A nanobody on the helical face of a PucR family regulator

The binder covered a largely helical surface of a Streptomyces PucR family transcriptional regulator, where hydrophobic side chains lay among polar and charged ones. The target may be a single domain of that protein.

Target sequence: MTDASTDPRVGALLELTQGLLTRYTELASSVAGQLPGPVRAELVDHVQTVAQEARDRYAEIAAMPYQSAADRIEDYARQPGIDDAQRRILRGAVRVARGEQL

Starting nanobody: EVQLLESGGGLVQPGGSLRLSCAASGRTFGLFSMGWFRQAPGKGREFVATINWNGGITYYGDSVKGRFTISRDNSKNTAYLQMNSLRAEDTAVYYCAADVLYFAGPEFWGLLAYWGQGTQVTVSS

All structures and changes in binding described here were computed, and none was measured. Residues are numbered sequentially along each chain, not by an antibody scheme.

The starting nanobody made most of its contacts through CDR3, which reached from target L21 to Y58, while CDR1 and CDR2 lay near target L14 and Q18. Each design carried two binder substitutions and was compared with the parent sequence, meaning the best one up to that point.

Design 1. L31S+L101F changed a CDR1 leucine that touched target L14 and hydrogen-bonded through the backbone to Q18, and a CDR3 leucine that rested on target L21 and A51. Predicted affinity rose, and this became the parent sequence. The binder shifted, with S31 only grazing target Y58 and F101 spreading across target L14, T17, Q18, L21, A54, R55 and Y58. The ring probably filled this largely hydrophobic patch better than leucine, although the serine may have contributed.

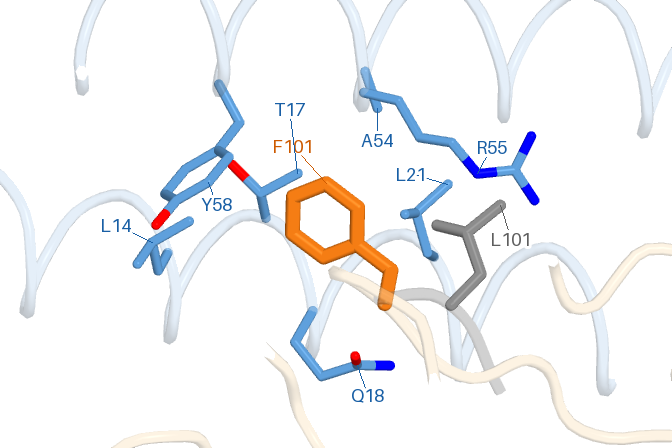
L101F, with the old side chain in gray, the new one in orange, and target residues including L14, L21, A54 and Y58 in blue. These views use one predicted model apiece and draw its polar contacts as dashes; only those that persist from model to model count as bonds in the text.

Design 2. D99N+E107F removed two acids from CDR3. D99 had formed a salt bridge with target R55, and E107 had hydrogen-bonded to target S29 and lain against A32. Predicted affinity fell sharply. The variant could not be placed reliably on the target. Asparagine cannot form a salt bridge and phenylalanine has no side-chain hydrogen-bonding group, so either loss could have been responsible.

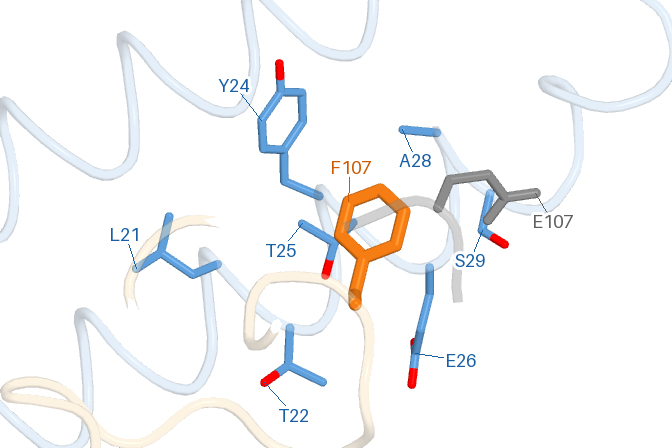
E107F laid onto the parent's pose, with target T25, E26, A28 and S29.

Design 3. Y102R+E107S replaced a CDR3 tyrosine that had a backbone hydrogen bond to target Q18, along with the glutamate at target S29 and A32. The result was a large fall in predicted affinity, and no dependable binding arrangement emerged. Serine may have been too short to stand in for glutamate, or the added positive charge may have unsettled the loop.

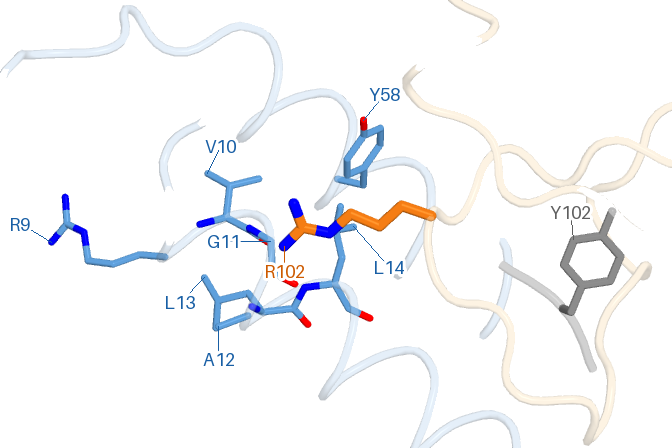
Y102R superimposed on the parent's pose, with target R9, L13, L14 and Y58.

Design 4. F101S+F103Y altered two CDR3 rings, the first covering the target patch around L21 and A54, the second resting on target T25 and A51. Predicted affinity fell steeply, leaving the binder's position uncertain. Serine would give up most of the hydrophobic surface at 101, which seems the likelier cause, but the hydroxyl added at 103 was not tested alone.

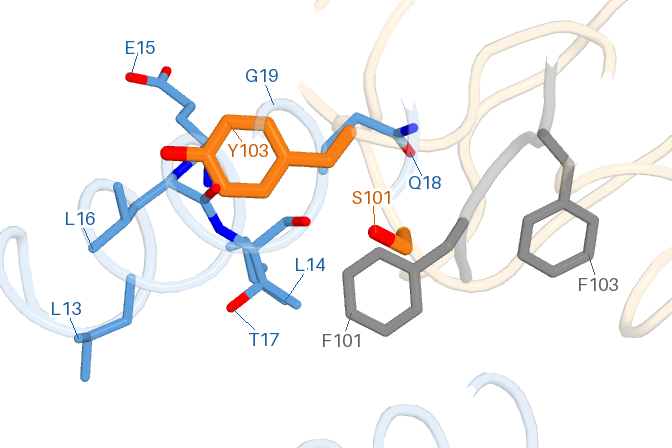
F101S+F103Y laid onto the parent's pose, with target L14, T17 and Q18.

Design 5. W53F+V100R exchanged a CDR2 tryptophan lying on target G11 and L14, and a CDR3 valine touching target Y58. The pair raised predicted affinity and was carried forward. F53 now lay against target Q18, while R100 kept the Y58 contact and made a backbone hydrogen bond to Q18, which binder Y102 no longer did. Binder A113 also gained contact with target R55. Arginine's long side chain suits an aromatic neighbor, and the smaller ring at 53 may have allowed a closer fit.

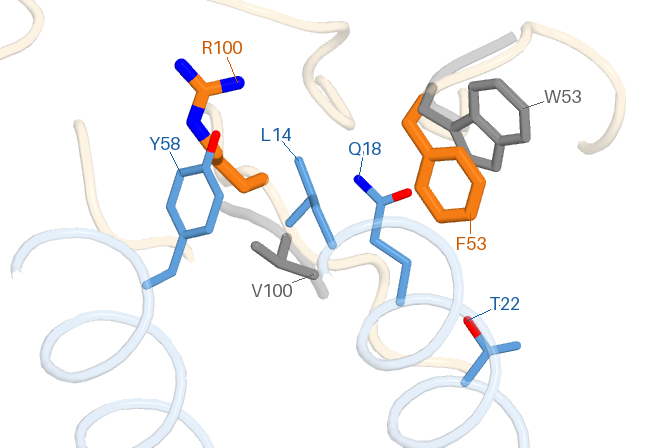
W53F+V100R, with the old binder laid onto the new pose beside target L14, Q18, T22 and Y58.

Design 6. F101L+W109F restored leucine at the CDR3 position covering target L14, L21 and A54, and shrank a CDR3 tryptophan that had no consistent target contact. A large fall in predicted affinity followed, with no reliable model of the complex. Leucine had been compatible with binding in the starting model, so its smaller size may not be the whole explanation. W109 might have supported the shape of the loop.

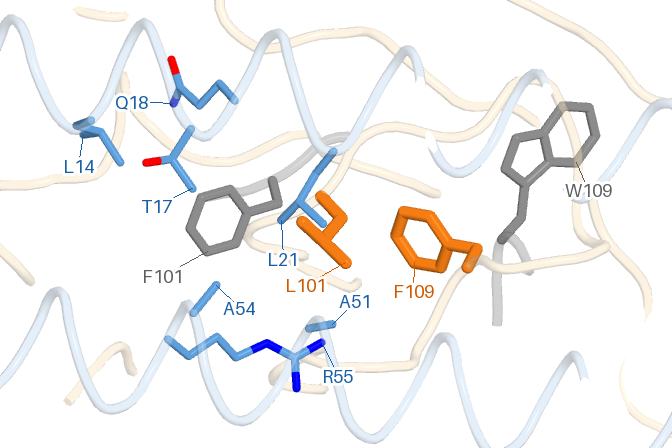
F101L+W109F laid onto the parent's pose, with target L14, L21, A54 and R55.

Design 7. Y102F+A104V changed two CDR3 residues with backbone hydrogen bonds to the target, Y102 by then to T22 and A104 to T25. A104 also touched target E26. Predicted affinity rose, making this the parent sequence. F102 and V104 kept the same contacts, while binder L111 lost touch with target V44 and E107 packed less against target S29. The contacts did not explain the gain, though branched valine may have stiffened the loop.

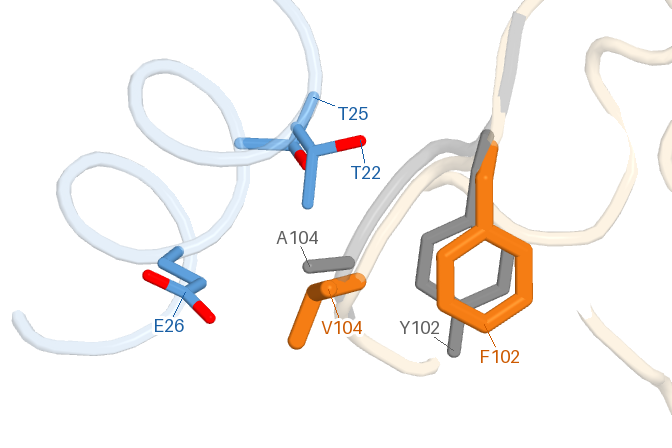
Y102F+A104V beside target T22, T25 and E26.

Design 8. D99E+L111E lengthened the acid paired with target R55 and replaced a CDR3 leucine that lay on target V47 and Q48 and had a backbone hydrogen bond to R55. Predicted affinity fell a long way. E99 kept the salt bridge and E111 hydrogen-bonded to target Q48, but the V47 contact disappeared. The binder moved, breaking a salt bridge between its R27 and target D3. A polar bond was probably a poor exchange for hydrophobic packing, and the longer acid may have displaced the loop.

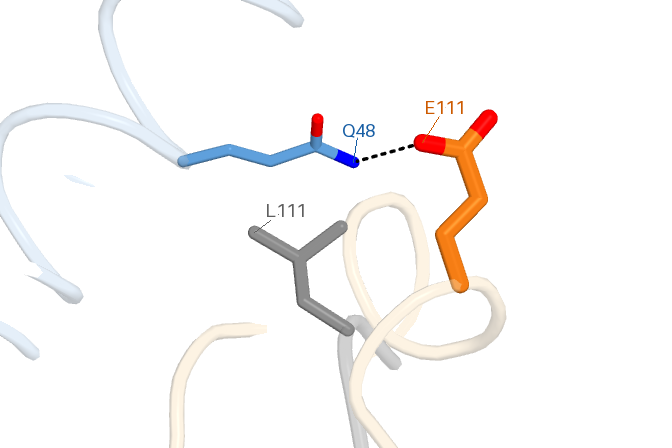
L111E beside target Q48, with the old binder laid onto the new pose.

Design 9. F101G+V104S removed the side chain covering the target patch around L21 and put a small polar residue where valine touched target E26. Predicted affinity fell heavily, and the binder found no well-defined position. Glycine would leave the patch uncovered and make CDR3 more flexible, with serine perhaps adding to the loss.

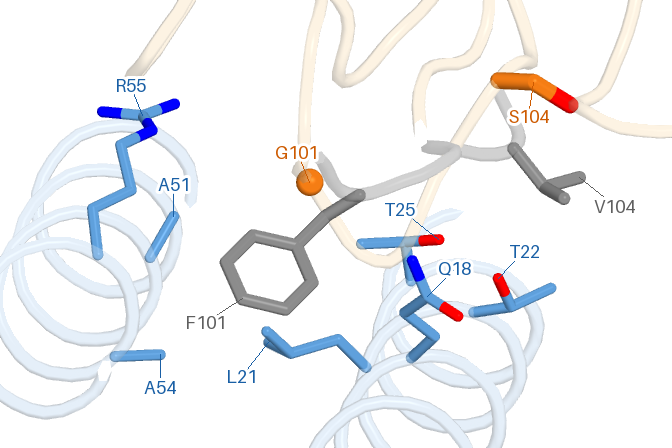
F101G+V104S superimposed on the parent's pose, with target L21, T25, A54 and R55.

Design 10. D99Y+E107Q put a ring in place of the aspartate paired with target R55, and an amide in place of the glutamate bonded to target S29. The fall in predicted affinity was large, and no trustworthy complex was obtained. Glutamine could in principle have kept the hydrogen bond, which suggests that the cost lay in lost negative charge or in the bulk of tyrosine.

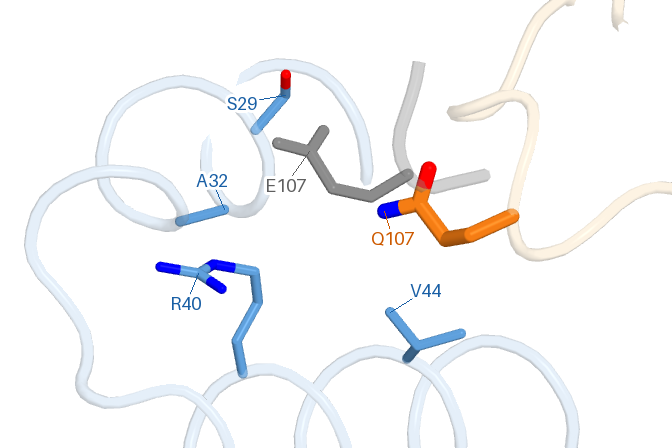
E107Q laid onto the parent's pose, with target S29, A32, R40 and V44.

Design 11. F53Y+F102Y added a hydroxyl to each of two binder rings, one lying against target Q18 and the other on a residue with a backbone bond to target T22. Predicted affinity fell markedly. Y102 kept that bond, but Y53 only brushed Q18. Tyrosine at 102 had been tolerated in earlier parents, so suspicion fell more on position 53, although so small a contact change hardly explained the size of the loss.

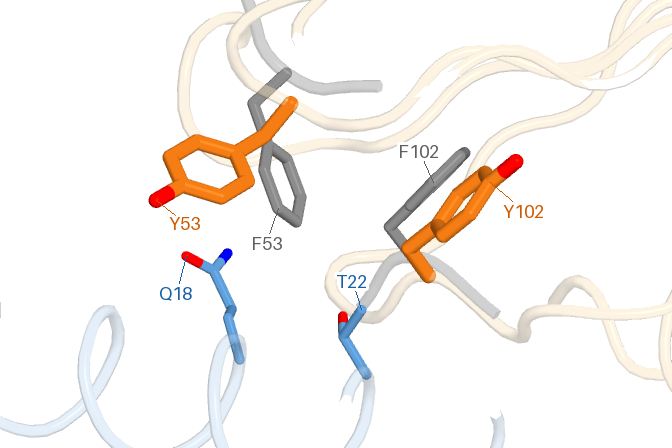
F53Y+F102Y beside target Q18 and T22.

Design 12. D99N+L111R neutralized the partner of target R55 and put a positive charge in place of the leucine on target V47 and Q48. Predicted affinity fell far below that of the parent sequence. No binding position could be assigned with confidence. Together the substitutions would remove an attraction to R55 and bring a like charge near it, a plausible reason for the loss.

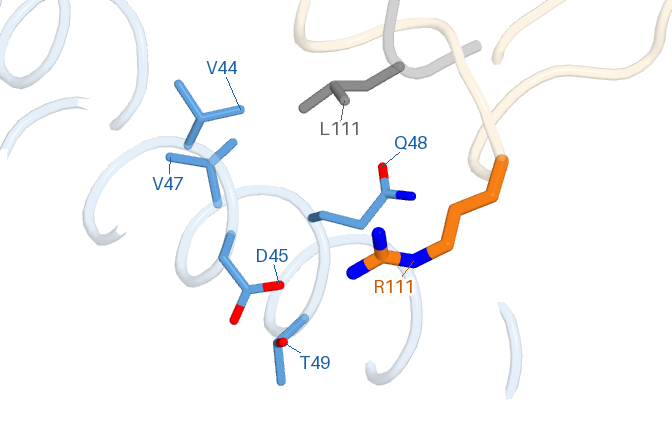
L111R laid onto the parent's pose, with target V44, D45, V47 and Q48.

Design 13. R27L+F108M replaced a CDR1 arginine, which formed a salt bridge with target D3 and a hydrogen bond with S5, and a CDR3 ring seated among target T25, A28, S29, L43, V44 and V47. Predicted affinity underwent a steep fall, and the modelled complex became unreliable. Leucine could make neither polar interaction, and flexible methionine may have filled the hydrophobic site less well than a rigid ring.

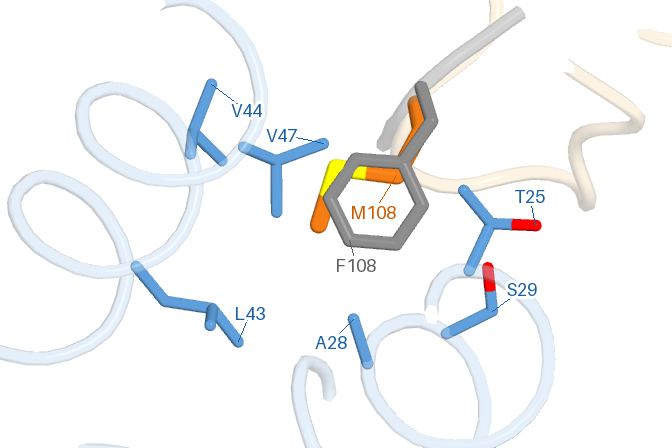
F108M among target T25, A28, S29, L43, V44 and V47.

Design 14. L112I+A113V changed two neighbors at the end of CDR3, where L112 grazed target R55 and A113 rested against it. Predicted affinity fell sharply. I112 made no lasting contact and V113 only skimmed R55. Farther away, binder R27 lost its salt bridge to target D3, and binder F53 moved from target Q18 toward G11, L14 and E15. Both new side chains branch close to the backbone and may have distorted the base of the loop.

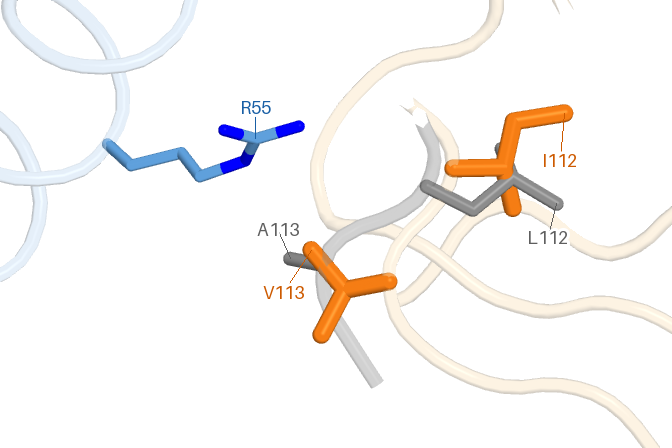
L112I+A113V beside target R55.

Design 15. F103T+L111K made polar residues of the ring on target T25 and A51 and the leucine on target V47 and Q48. This brought a large fall in predicted affinity. The binder shifted, with T103 retaining only target T25 and K111 only Q48, while binder F108 lost target L43. Uncovering the nonpolar A51 and V47 of the target was the likely cost.

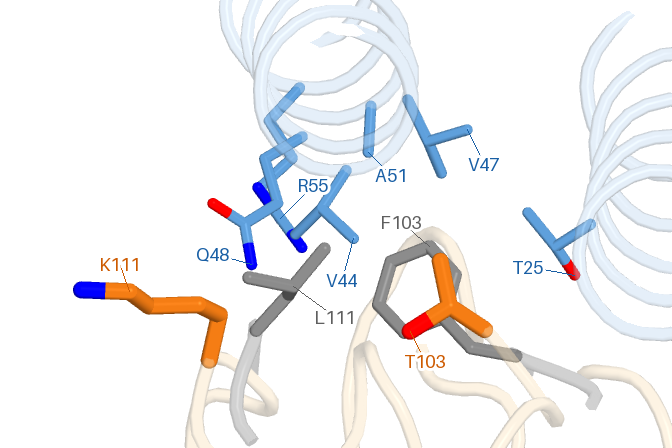
F103T+L111K with target T25, V47, Q48, A51 and R55.

Design 16. D99E+L112R altered two binder residues at target R55, the salt-bridging aspartate and a leucine in marginal contact. Predicted affinity fell greatly. E99 kept the bridge and R112 hydrogen-bonded to target Q52, but R112 also sat close to the like charge of R55. The binder moved, and its R100 lost target Q18 and Y58. Repulsion may have contributed, as may the longer acid, since design 8 had shown a similar loss of contacts.

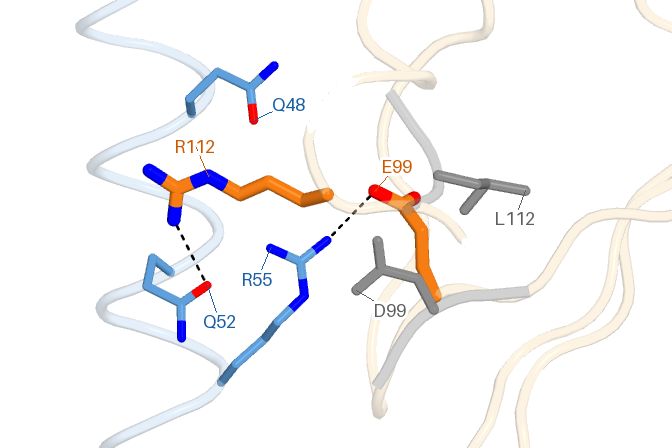
D99E+L112R with target Q48, Q52 and R55, the old binder laid onto the new pose.

Design 17. F53Q+E107D replaced the CDR2 ring against target Q18 and shortened the glutamate at target S29 and A32. Predicted affinity fell, though less severely than in the other losses. Q53 hydrogen-bonded to target Q18, and D107 formed a salt bridge with target R40 in place of the old contacts. The backbone bond to Q18 passed from binder R100 to F102. The new polar interactions apparently did not repay what was given up.

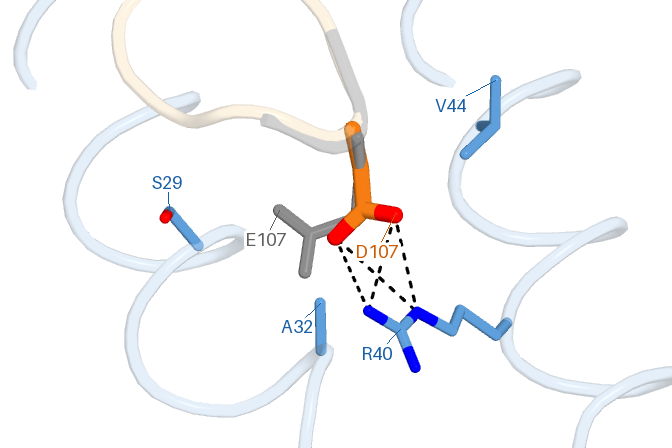
E107D with target S29, A32, R40 and V44.

The best sequence was design 7, which carried L31S+W53F+V100R+L101F+Y102F+A104V. Its predicted affinity was far above that of the starting nanobody, and its interface was modelled with confidence.

Final nanobody: EVQLLESGGGLVQPGGSLRLSCAASGRTFGSFSMGWFRQAPGKGREFVATINFNGGITYYGDSVKGRFTISRDNSKNTAYLQMNSLRAEDTAVYYCAADRFFFVGPEFWGLLAYWGQGTQVTVSS

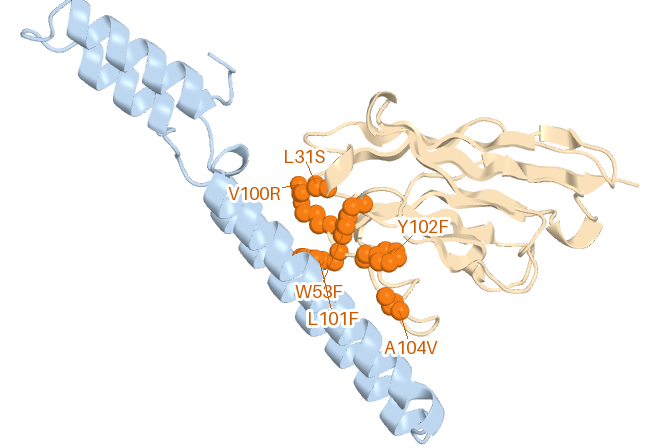
The whole final complex, with the target in pale blue, the binder in pale orange and the side chains that differ from the start as orange spheres.

Because substitutions came in pairs, the preferences at single positions remained inferences. The predictions favored a hydrophobic CDR3 center, with phenylalanine at 101 over target L14, L21 and A54, at 103 over target T25 and A51, and at 108 against target A28, L43, V44 and V47. Leucine at 111 covered target V47. Binder F102 and V104 supplied backbone bonds to target T22 and T25, while S31, F53 and R100 gathered around target Q18.

Around this center, the predictions favored aspartate at 99 for target R55, glutamate at 107 for target S29, and arginine at 27 for target D3. They disfavored designs that shrank the central rings or made them polar, charged position 111, altered the length or charge of either acid, placed a positive charge beside target R55, or put β-branched residues at 112 and 113. New hydrogen bonds and salt bridges did not raise predicted affinity in designs that also gave up hydrophobic contact.